# Side-chain replacements in an antibody against a HIT family protein

Target, a HIT family protein: MNDCIFCKIIKGDIPSYTVYENDDVKAFLDTNPNADGHVLVVPKTHYENLFDTPDEMLTKMIDTIKTEIYPLLKEKLHVDGLTICQNNFHGQEVKHFHIHLIPRYKQDAFKCTFDESQVHPVADTYEKLKD

Starting antibody Fv, numbered sequentially along each chain: VH: EVQLVQSGAEVKKPGSSVKVSCKASGGSFSKSSISWVRQAPGQGLEWMGGINIYLDYPNYAQKFQGRVTITADESTSTAYMELSSLRSEDTAVYYCARSTRGTVIGAVYFESWGQGTLVTVSS VL: NFMLTQPHSVSESPGKTVTISCTRSSGDIGNRNVYWYQQRPGSAPTTVIYRNDRKPSGVPDRFSGSIDSSSNSASLTISGLKTEDEADYYCQSGDYQNLALVFGGGTKLTVL

Computed backbone of the complex, before any changes:
């Protein structure tokens, strides 16, 4: 991708609903949210996925989530829980590392959906992993 | 409930421009997003672009980049779409559509639709 | 960029069930919400499904939406089909990567 949408947001070329920002990390609302307060947390340096991102940056991002972003969500939106997910490769539409923070609320209808026809007996999968 | 009322039908010559208005009533106009979607006779829906009013950020479909301008006037709760360099294939019904949720691409789904504005481009 | 492909037309008798498919050409259909619009002849579209499977107020219970990850498609299902359901139906999803909205080509539902 010659032009990264998250890099443009970090530079200010595209506006965002910014929730938190420091020298290393920017956090902004996902504009197609799964729940109120759905935040994307991104490093200001472009790394494509988890495996490209230095451990030192990962530590900064997790610390920011724990000390700055989640407390804000708890205080302002009264979130009951937090689902954190991060997609790599298949399922990752923007090739700039980002962590989803998806607030949970009591009585929400959050579901994971999967194709059962593609899930095999656990023992069969385990045997493949042993080899 | 939010209502969207569009300006009346227009007949235009090739090479000219058209500016269609979309007046919103109800809800918070400044916190909403407006998209423009057109439909040529006998054809499907085609997204042209939209505006996130709160962020003051218009965004245009690549096909229309350079010919379309989308604006909003908060004082009158009215959005506008201007299409220039009109061709006969621009003959279509032009709809505005609104959502209280906004992205940098405008509305991602539409809670309300305007009644449509027929623009006919003919010599 | 991706495309959303719908059948050109479907038909079914009153009282029966019809399903309209919407297949995404690239990327996972489940990564972005899918929306469905009904357009009766001469009228503006109206929303019948938002966020994959949710219905706005006033939309009958016989309308439902679903996602099938294995075929990379979304579906609009109308049970207990009525003559007033005869309309064009469009699916739609966002292309966040290219900052665009994508509509399916539309499906004409005929109720015989």
């Amino acid at each position: 991708m010659n032009d990264c949408i998250f890099c443009k947001i970090i530079k200010g070329d595209i506006p965002s609903y910014t929730v938190y920002e420091n020298d290393d990390v920017k956090a902004f609302l996902d504009t197609n949210p799964n729940a109120d307060g759905h935040v994307l947390v991104v490093p200001k340096t472009h790394y494509e996925n988890l495996f490209d991102t230095p451990d030192e940056m990962l530590t900064k991002m997790i610390d920011t989530i724990k000390t700055e972003i989640y407390p804000l969500l708890k205080e302002k939106l009264h979130v009951d829980g937090l689902t954190i997910c991060q997609n790599n490769f298949h399922g990752q539409e923007v090739k700039h590392f980002h962590i989803h923070l998806i607030p949970r609320y009591k009585q929400d209808a959050f579901k994971c959906t999967f194709d059962e026809s593609q899930v095999h007996p656990v023992a069969d999968t385990y045997e493949k992993l042993k080899d | 409930e939010v209502q969207l009322v569009q300006s009346g039908a227009e007949v235009k010559k090739p090479g000219s421009s058209v500016k269609v208005s979309c007046k919103a009533s109800g809800g918070s106009f400044s916190k909403s997003s407006i998209s423009w979607v057109r439909q040529a006779p006998g054809q499907g829906l085609e997204w042209m672009g939209g505006i996130n009013i709160y962020l003051d950020y218009p965004n245009y479909a690549q096909k229309f980049q350079g010919r379309v301008t989308i604006t909003a006037d908060e004082s009158t709760s009215t959005a506008y779409m201007e299409l220039s360099s009109l061709r006969s294939e621009d003959t279509a019904v032009y709809y505005c559509a609104r959502s209280t949720r906004g992205t940098v691409i405008g509305a991602v789904y539409f809670e309300s639709w305007g009644q449509g504005t027929l623009v006919t481009v003919s010599s | 960029n991706f495309m959303l492909t719908q059948p050109h037309s479907v038909s079914e008798s009153p009282g029966k069930t019809v399903t309209i498919s919407c297949t995404r050409s690239s990327g996972d259909i489940g990564n972005r919400n899918v929306y469905w619009y009904q357009q009766r002849p001469g009228s503006a579209p109206t929303t019948v499904i938002y966020r994959n499977d949710r219905k706005p107020s006033g939309v009958p219970d016989r309308f439902s939406g679903s996602i099938d990850s294995s075929s990379n498609s979304a579906s609009l299902t109308i049970s207990g089909l009525k003559t007033e359901d005869e309309a064009d139906y469009y699916c739609q999803s966002g292309d966040y990567q290219n900052l665009a909205l994508v509509f399916g080509g539309g499906t004409k539902l005929t109720v015989l």

All structures and binding effects described here, however plausible, were computed rather than measured.

## Variant 1

Once heavy-chain Y57V and light-chain R32L were introduced, the predicted interaction weakened greatly. Y57 had rested against target I14 and P15, while R32 had formed a salt bridge with target E93. Valine offers less surface than tyrosine and leucine has no charge, so either loss could have mattered. The variant could not be placed reliably, and the starting design remained the incumbent.

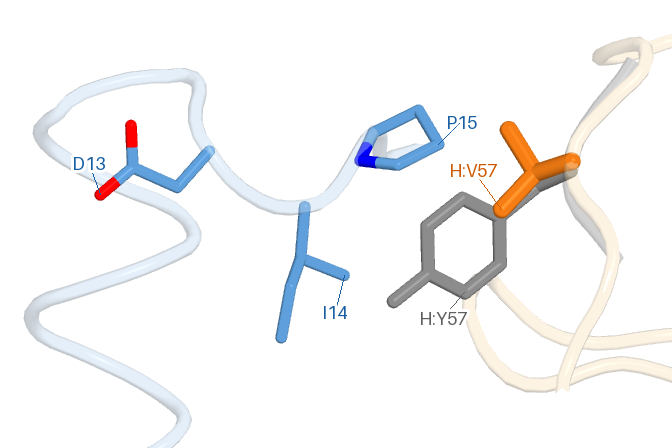
Heavy-chain Y57V is overlaid on the incumbent's pose near target I14 and P15, with the old side chain gray, the new one orange and target residues blue. Here and below, any dashes link polar atoms that lie close in one sampled model; the text follows the consensus of the predictions, so the two can differ.

## Variant 2

Heavy-chain V108I with light-chain R32N and Q97E made the binder far inferior to the incumbent in predicted binding. No dependable pose emerged. V108 had only grazed target N32, and Q97 target D3. Removing the arginine paired with target E93 while adding an acid near D3 probably suited this acidic patch poorly.

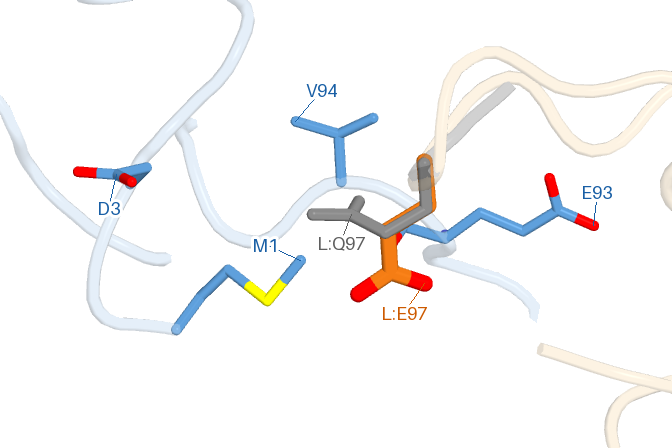
Light-chain Q97E is overlaid on the incumbent's pose near target D3, E93 and V94.

## Variant 3

The binder with heavy-chain Y54H and Y57F and light-chain Q97E was a much weaker predicted hit than the incumbent. Y54 had lain against target Y17, and Y57 against target I14 and P15. The smaller ring, missing hydroxyl or added charge might each have contributed, but the new contacts were too uncertain to tell.

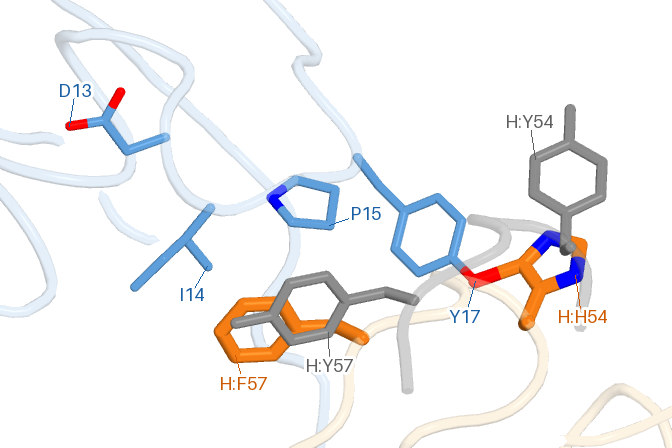
Heavy-chain Y57F and Y54H are shown with target I14, P15 and Y17.

## Variant 4

For heavy-chain G102S with light-chain N31Q and N33H, the computed binding outlook was strongly negative. N31 had hydrogen-bonded to the backbone of target G91, while G102 and N33 had brushed target T31 and N32, respectively. Every replacement added bulk, so crowding was possible, although no trustworthy pose was available to show it.

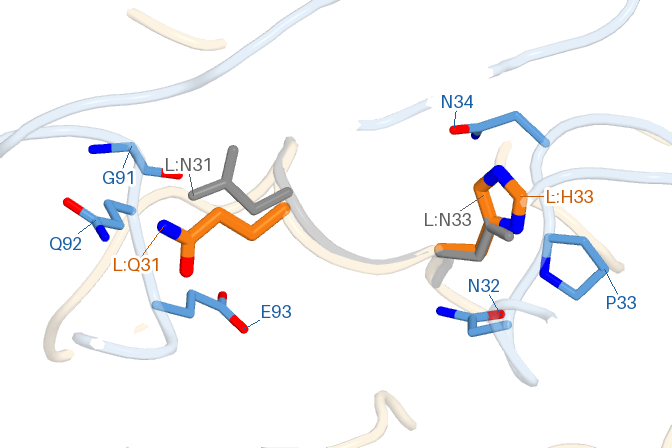
Light-chain N31Q and N33H are overlaid on the incumbent's pose near target N32, G91 and E93.

## Variant 5

For this binder, heavy-chain R101Q and T103G helped predicted binding, and both were carried forward. Q101 kept a marginal contact with target P33 and just reached T31, which binder position 103 still skimmed. Elsewhere, light-chain N31 lost its hydrogen bond to target G91, and light-chain D95 approached the similarly charged target E93. These contacts did not explain the gain; glycine may have let CDR-H3 settle more comfortably.

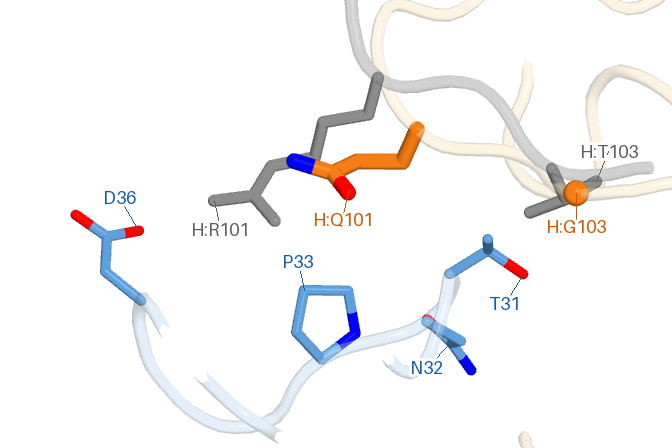
Heavy-chain R101Q and T103G are shown with target T31, N32 and P33.

## Variant 6

Once heavy-chain G102T and light-chain R51S and Q97K were introduced, the modelled interaction weakened sharply. R51 had hydrogen-bonded to the backbone of target P33, and Q97 had sat loosely beside target D3, E93 and their neighbours. Without a credible pose, the loss could not be traced to one replacement.

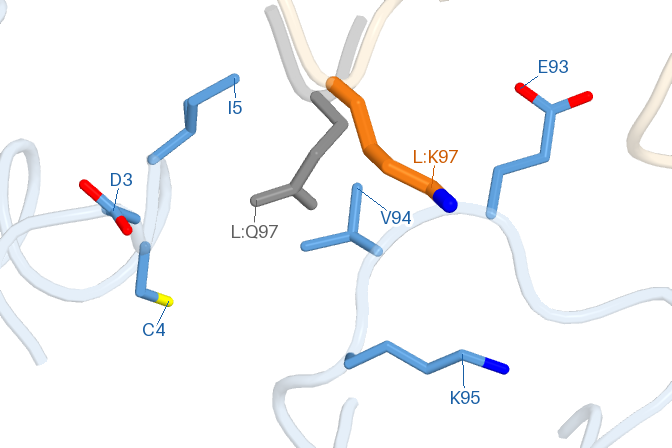
Light-chain Q97K is shown with target D3, E93 and K95.

## Variant 7

Heavy-chain N52D and light-chain N33P made the binder superior to the incumbent in predicted binding, and both were kept. D52 preserved the hydrogen bond to target Y17, possibly strengthening it, since a carboxylate is a good acceptor. P33, like the asparagine before it, scarcely met target N32 but may have stiffened CDR-L1. Light-chain R51 also gained a hydrogen bond to target N34.

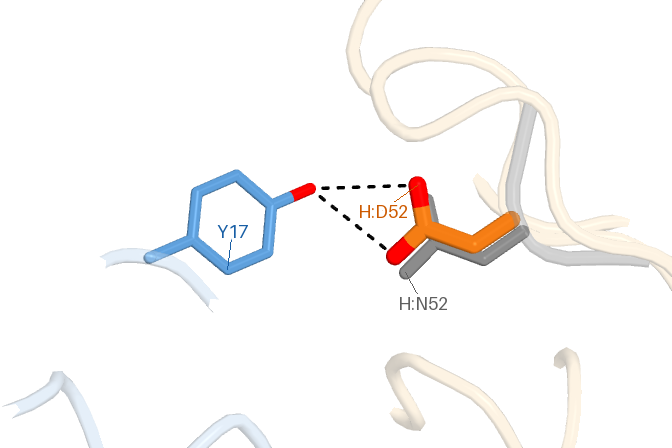
Heavy-chain N52D is shown with target Y17.

## Variant 8

The binder with light-chain G94H, D95H and Q97T was a weaker predicted hit than the incumbent. H95 removed the like-charge pairing with target E93 but made no lasting contact, and H94 and T97 touched the target only faintly. Light-chain Y96 gained packing against target F6, while light-chain D28 lost its packing against target H90. Relieving the repulsion was apparently not enough to offset the other changes.

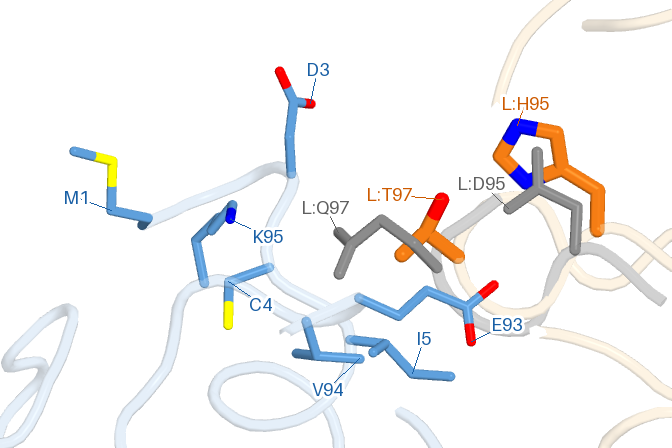
Light-chain Q97T and D95H are shown with target D3, I5, E93 and V94.

## Variant 9

For heavy-chain Y54E and G102L, the computed binding outlook was strongly negative. E54 hardly reached target Y17, against which the tyrosine had packed. L102 now leaned on Y17, and light-chain P33 on target N32, but light-chain R51 lost its bond to target N34. Leucine was perhaps a poor substitute for the aromatic contact, or it may have distorted CDR-H3.

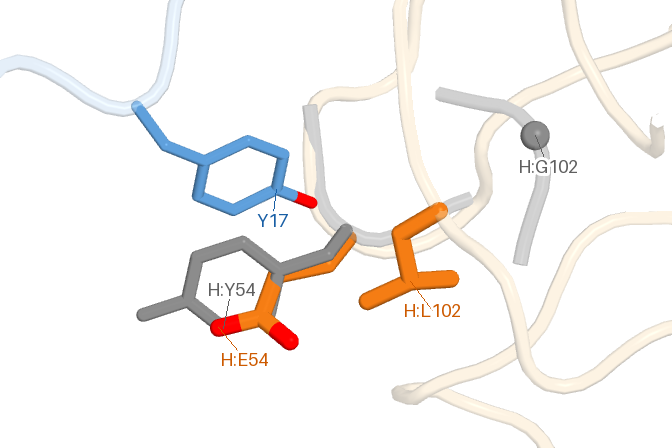
Heavy-chain G102L and Y54E are shown with target Y17, with the incumbent overlaid on the new pose.

## Variant 10

Heavy-chain G102S with light-chain D28L and R51I greatly hindered predicted binding. Position 102 exchanged a backbone hydrogen bond with target T31 for a bond to target Y17. L28 still lay against target H90 but lacked aspartate's hydrogen bonds to H90 and the G91 backbone. I51 gave up arginine's bonds to target N32, P33 and N34. Together, these polar losses probably outweighed the new contacts.

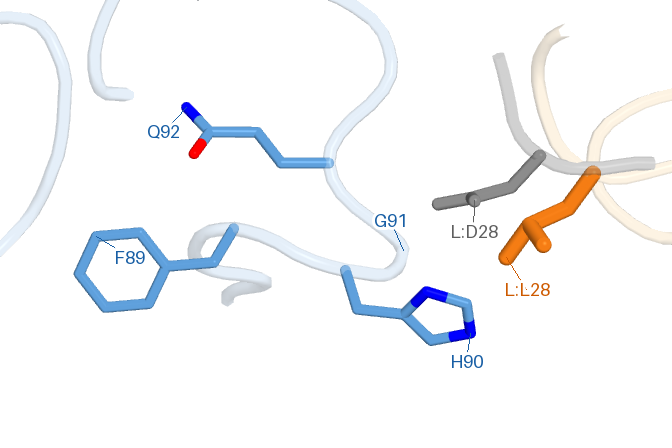
Light-chain D28L is shown with target H90 and G91.

## Variant 11

Once light-chain R51N, D95S and Y96F were introduced, the predicted interaction strengthened, and this variant became the incumbent. S95 hydrogen-bonded to target E93, where aspartate had presented a like charge. F96 kept its backbone bond to E93 and settled against the hydrophobic target I5 and F6. Light-chain Q97 also gained hydrogen bonds with target I5 and E93.

N51 lost arginine's hydrogen bonds, and heavy-chain V104 no longer rested on target I14. The better fit of CDR-L3 apparently more than compensated, so R51 was dispensable in this setting.

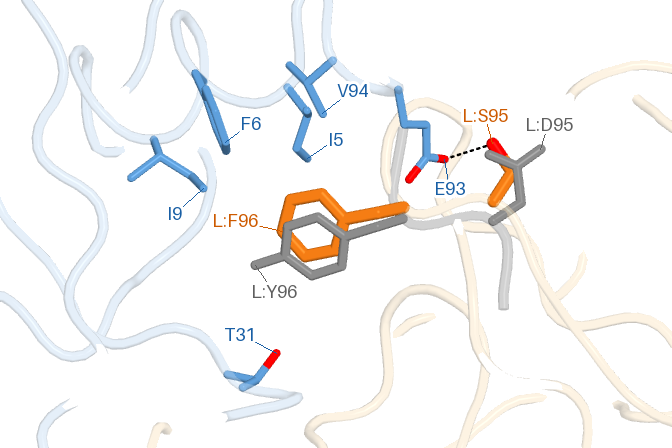
Light-chain Y96F and D95S are shown with target I5, F6 and E93.

## Variant 12

Heavy-chain L55P with light-chain R32S and Q97L made the binder far inferior to the incumbent in predicted binding. L55 had covered target P15, S16 and Y17, R32 had paired with target E93, and Q97 had bonded to the backbone of target D3 and I5. No reliable pose was found, but serine cannot form the salt bridge, leucine's side chain cannot hydrogen-bond, and proline may have bent CDR-H2.

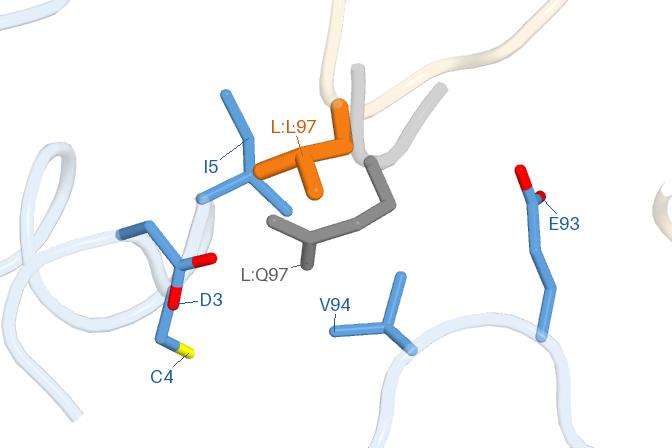
Light-chain Q97L is overlaid on the incumbent's pose near target D3, I5 and E93.

## Variant 13

The binder with heavy-chain L55D and light-chain Q97A was a much weaker predicted hit than the incumbent. Its placement was uncertain. Aspartate would put a charge where leucine had met the rings of target P15 and Y17, and alanine would remove the amide that had bonded to target D3 and I5. Either could account for the decline.

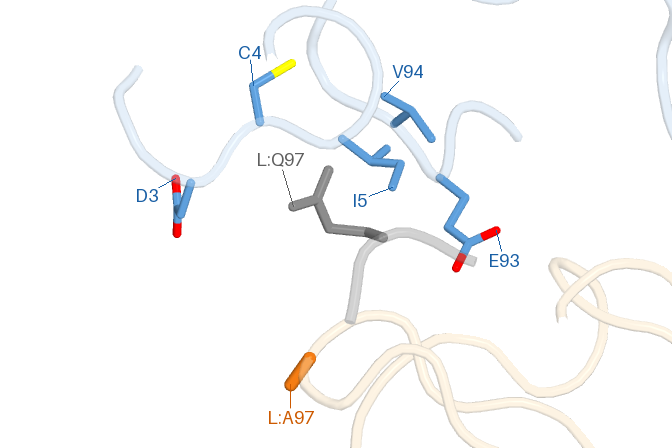
Light-chain Q97A is overlaid on the incumbent's pose near target D3, I5 and E93.

## Variant 14

For light-chain N31F and Q97E, the computed binding outlook was negative. F31 extended that position's packing from target E93 to G91 and Q92, but E97 lost glutamine's hydrogen bonds, plausibly because a carboxylate cannot donate to backbone carbonyls and repels nearby acids. Light-chain D28 and S95 also lost their bonds to target H90 and E93, respectively.

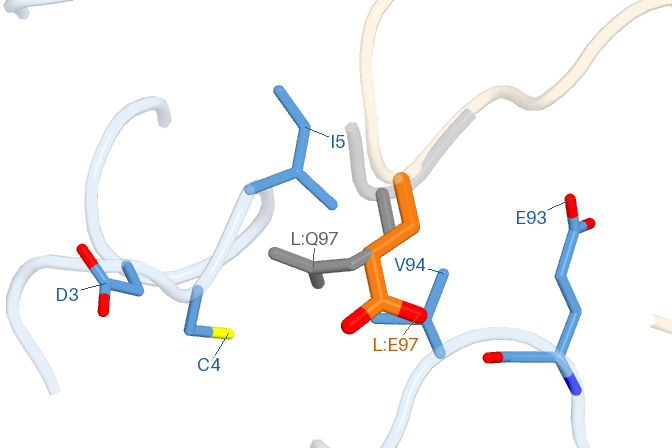
Light-chain Q97E is shown with target D3, I5 and E93.

## What the target wants from a binder

Variant 11 was the best design, with a confidently modelled interface and far better predicted binding than the start. It carried heavy-chain N52D, R101Q and T103G and light-chain N33P, R51N, D95S and Y96F.

Its sequence: VH: EVQLVQSGAEVKKPGSSVKVSCKASGGSFSKSSISWVRQAPGQGLEWMGGIDIYLDYPNYAQKFQGRVTITADESTSTAYMELSSLRSEDTAVYYCARSTQGGVIGAVYFESWGQGTLVTVSS VL: NFMLTQPHSVSESPGKTVTISCTRSSGDIGNRPVYWYQQRPGSAPTTVIYNNDRKPSGVPDRFSGSIDSSSNSASLTISGLKTEDEADYYCQSGSFQNLALVFGGGTKLTVL

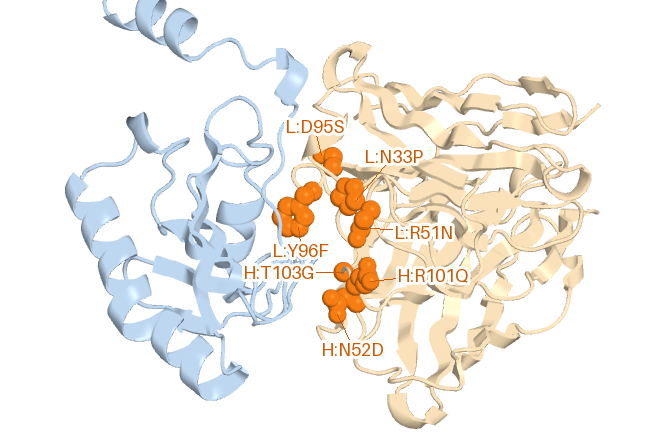
The final complex is shown with the target pale blue, the binder pale orange and side chains that differ from the start as orange spheres.

On the heavy chain, the predictions favor aromatic or nonpolar side chains (Y54, L55 and Y57) over target I14 to Y17, with an acceptor, D52, for Y17. On the light chain, they favor surrounding target E93 with positive R32 and neutral, polar N31 and S95. They also favor D28 bonding to target H90, hydrophobic F96 and L99 on the target's I5 and F6 patch, and the Q97 amide facing the target backbone.

They argue against acids at heavy-chain 54 and 55 or light-chain 95 and 97, and against replacing heavy-chain G102 or light-chain R32 and Q97. Because every variant combined replacements, each of these preferences remains an inference.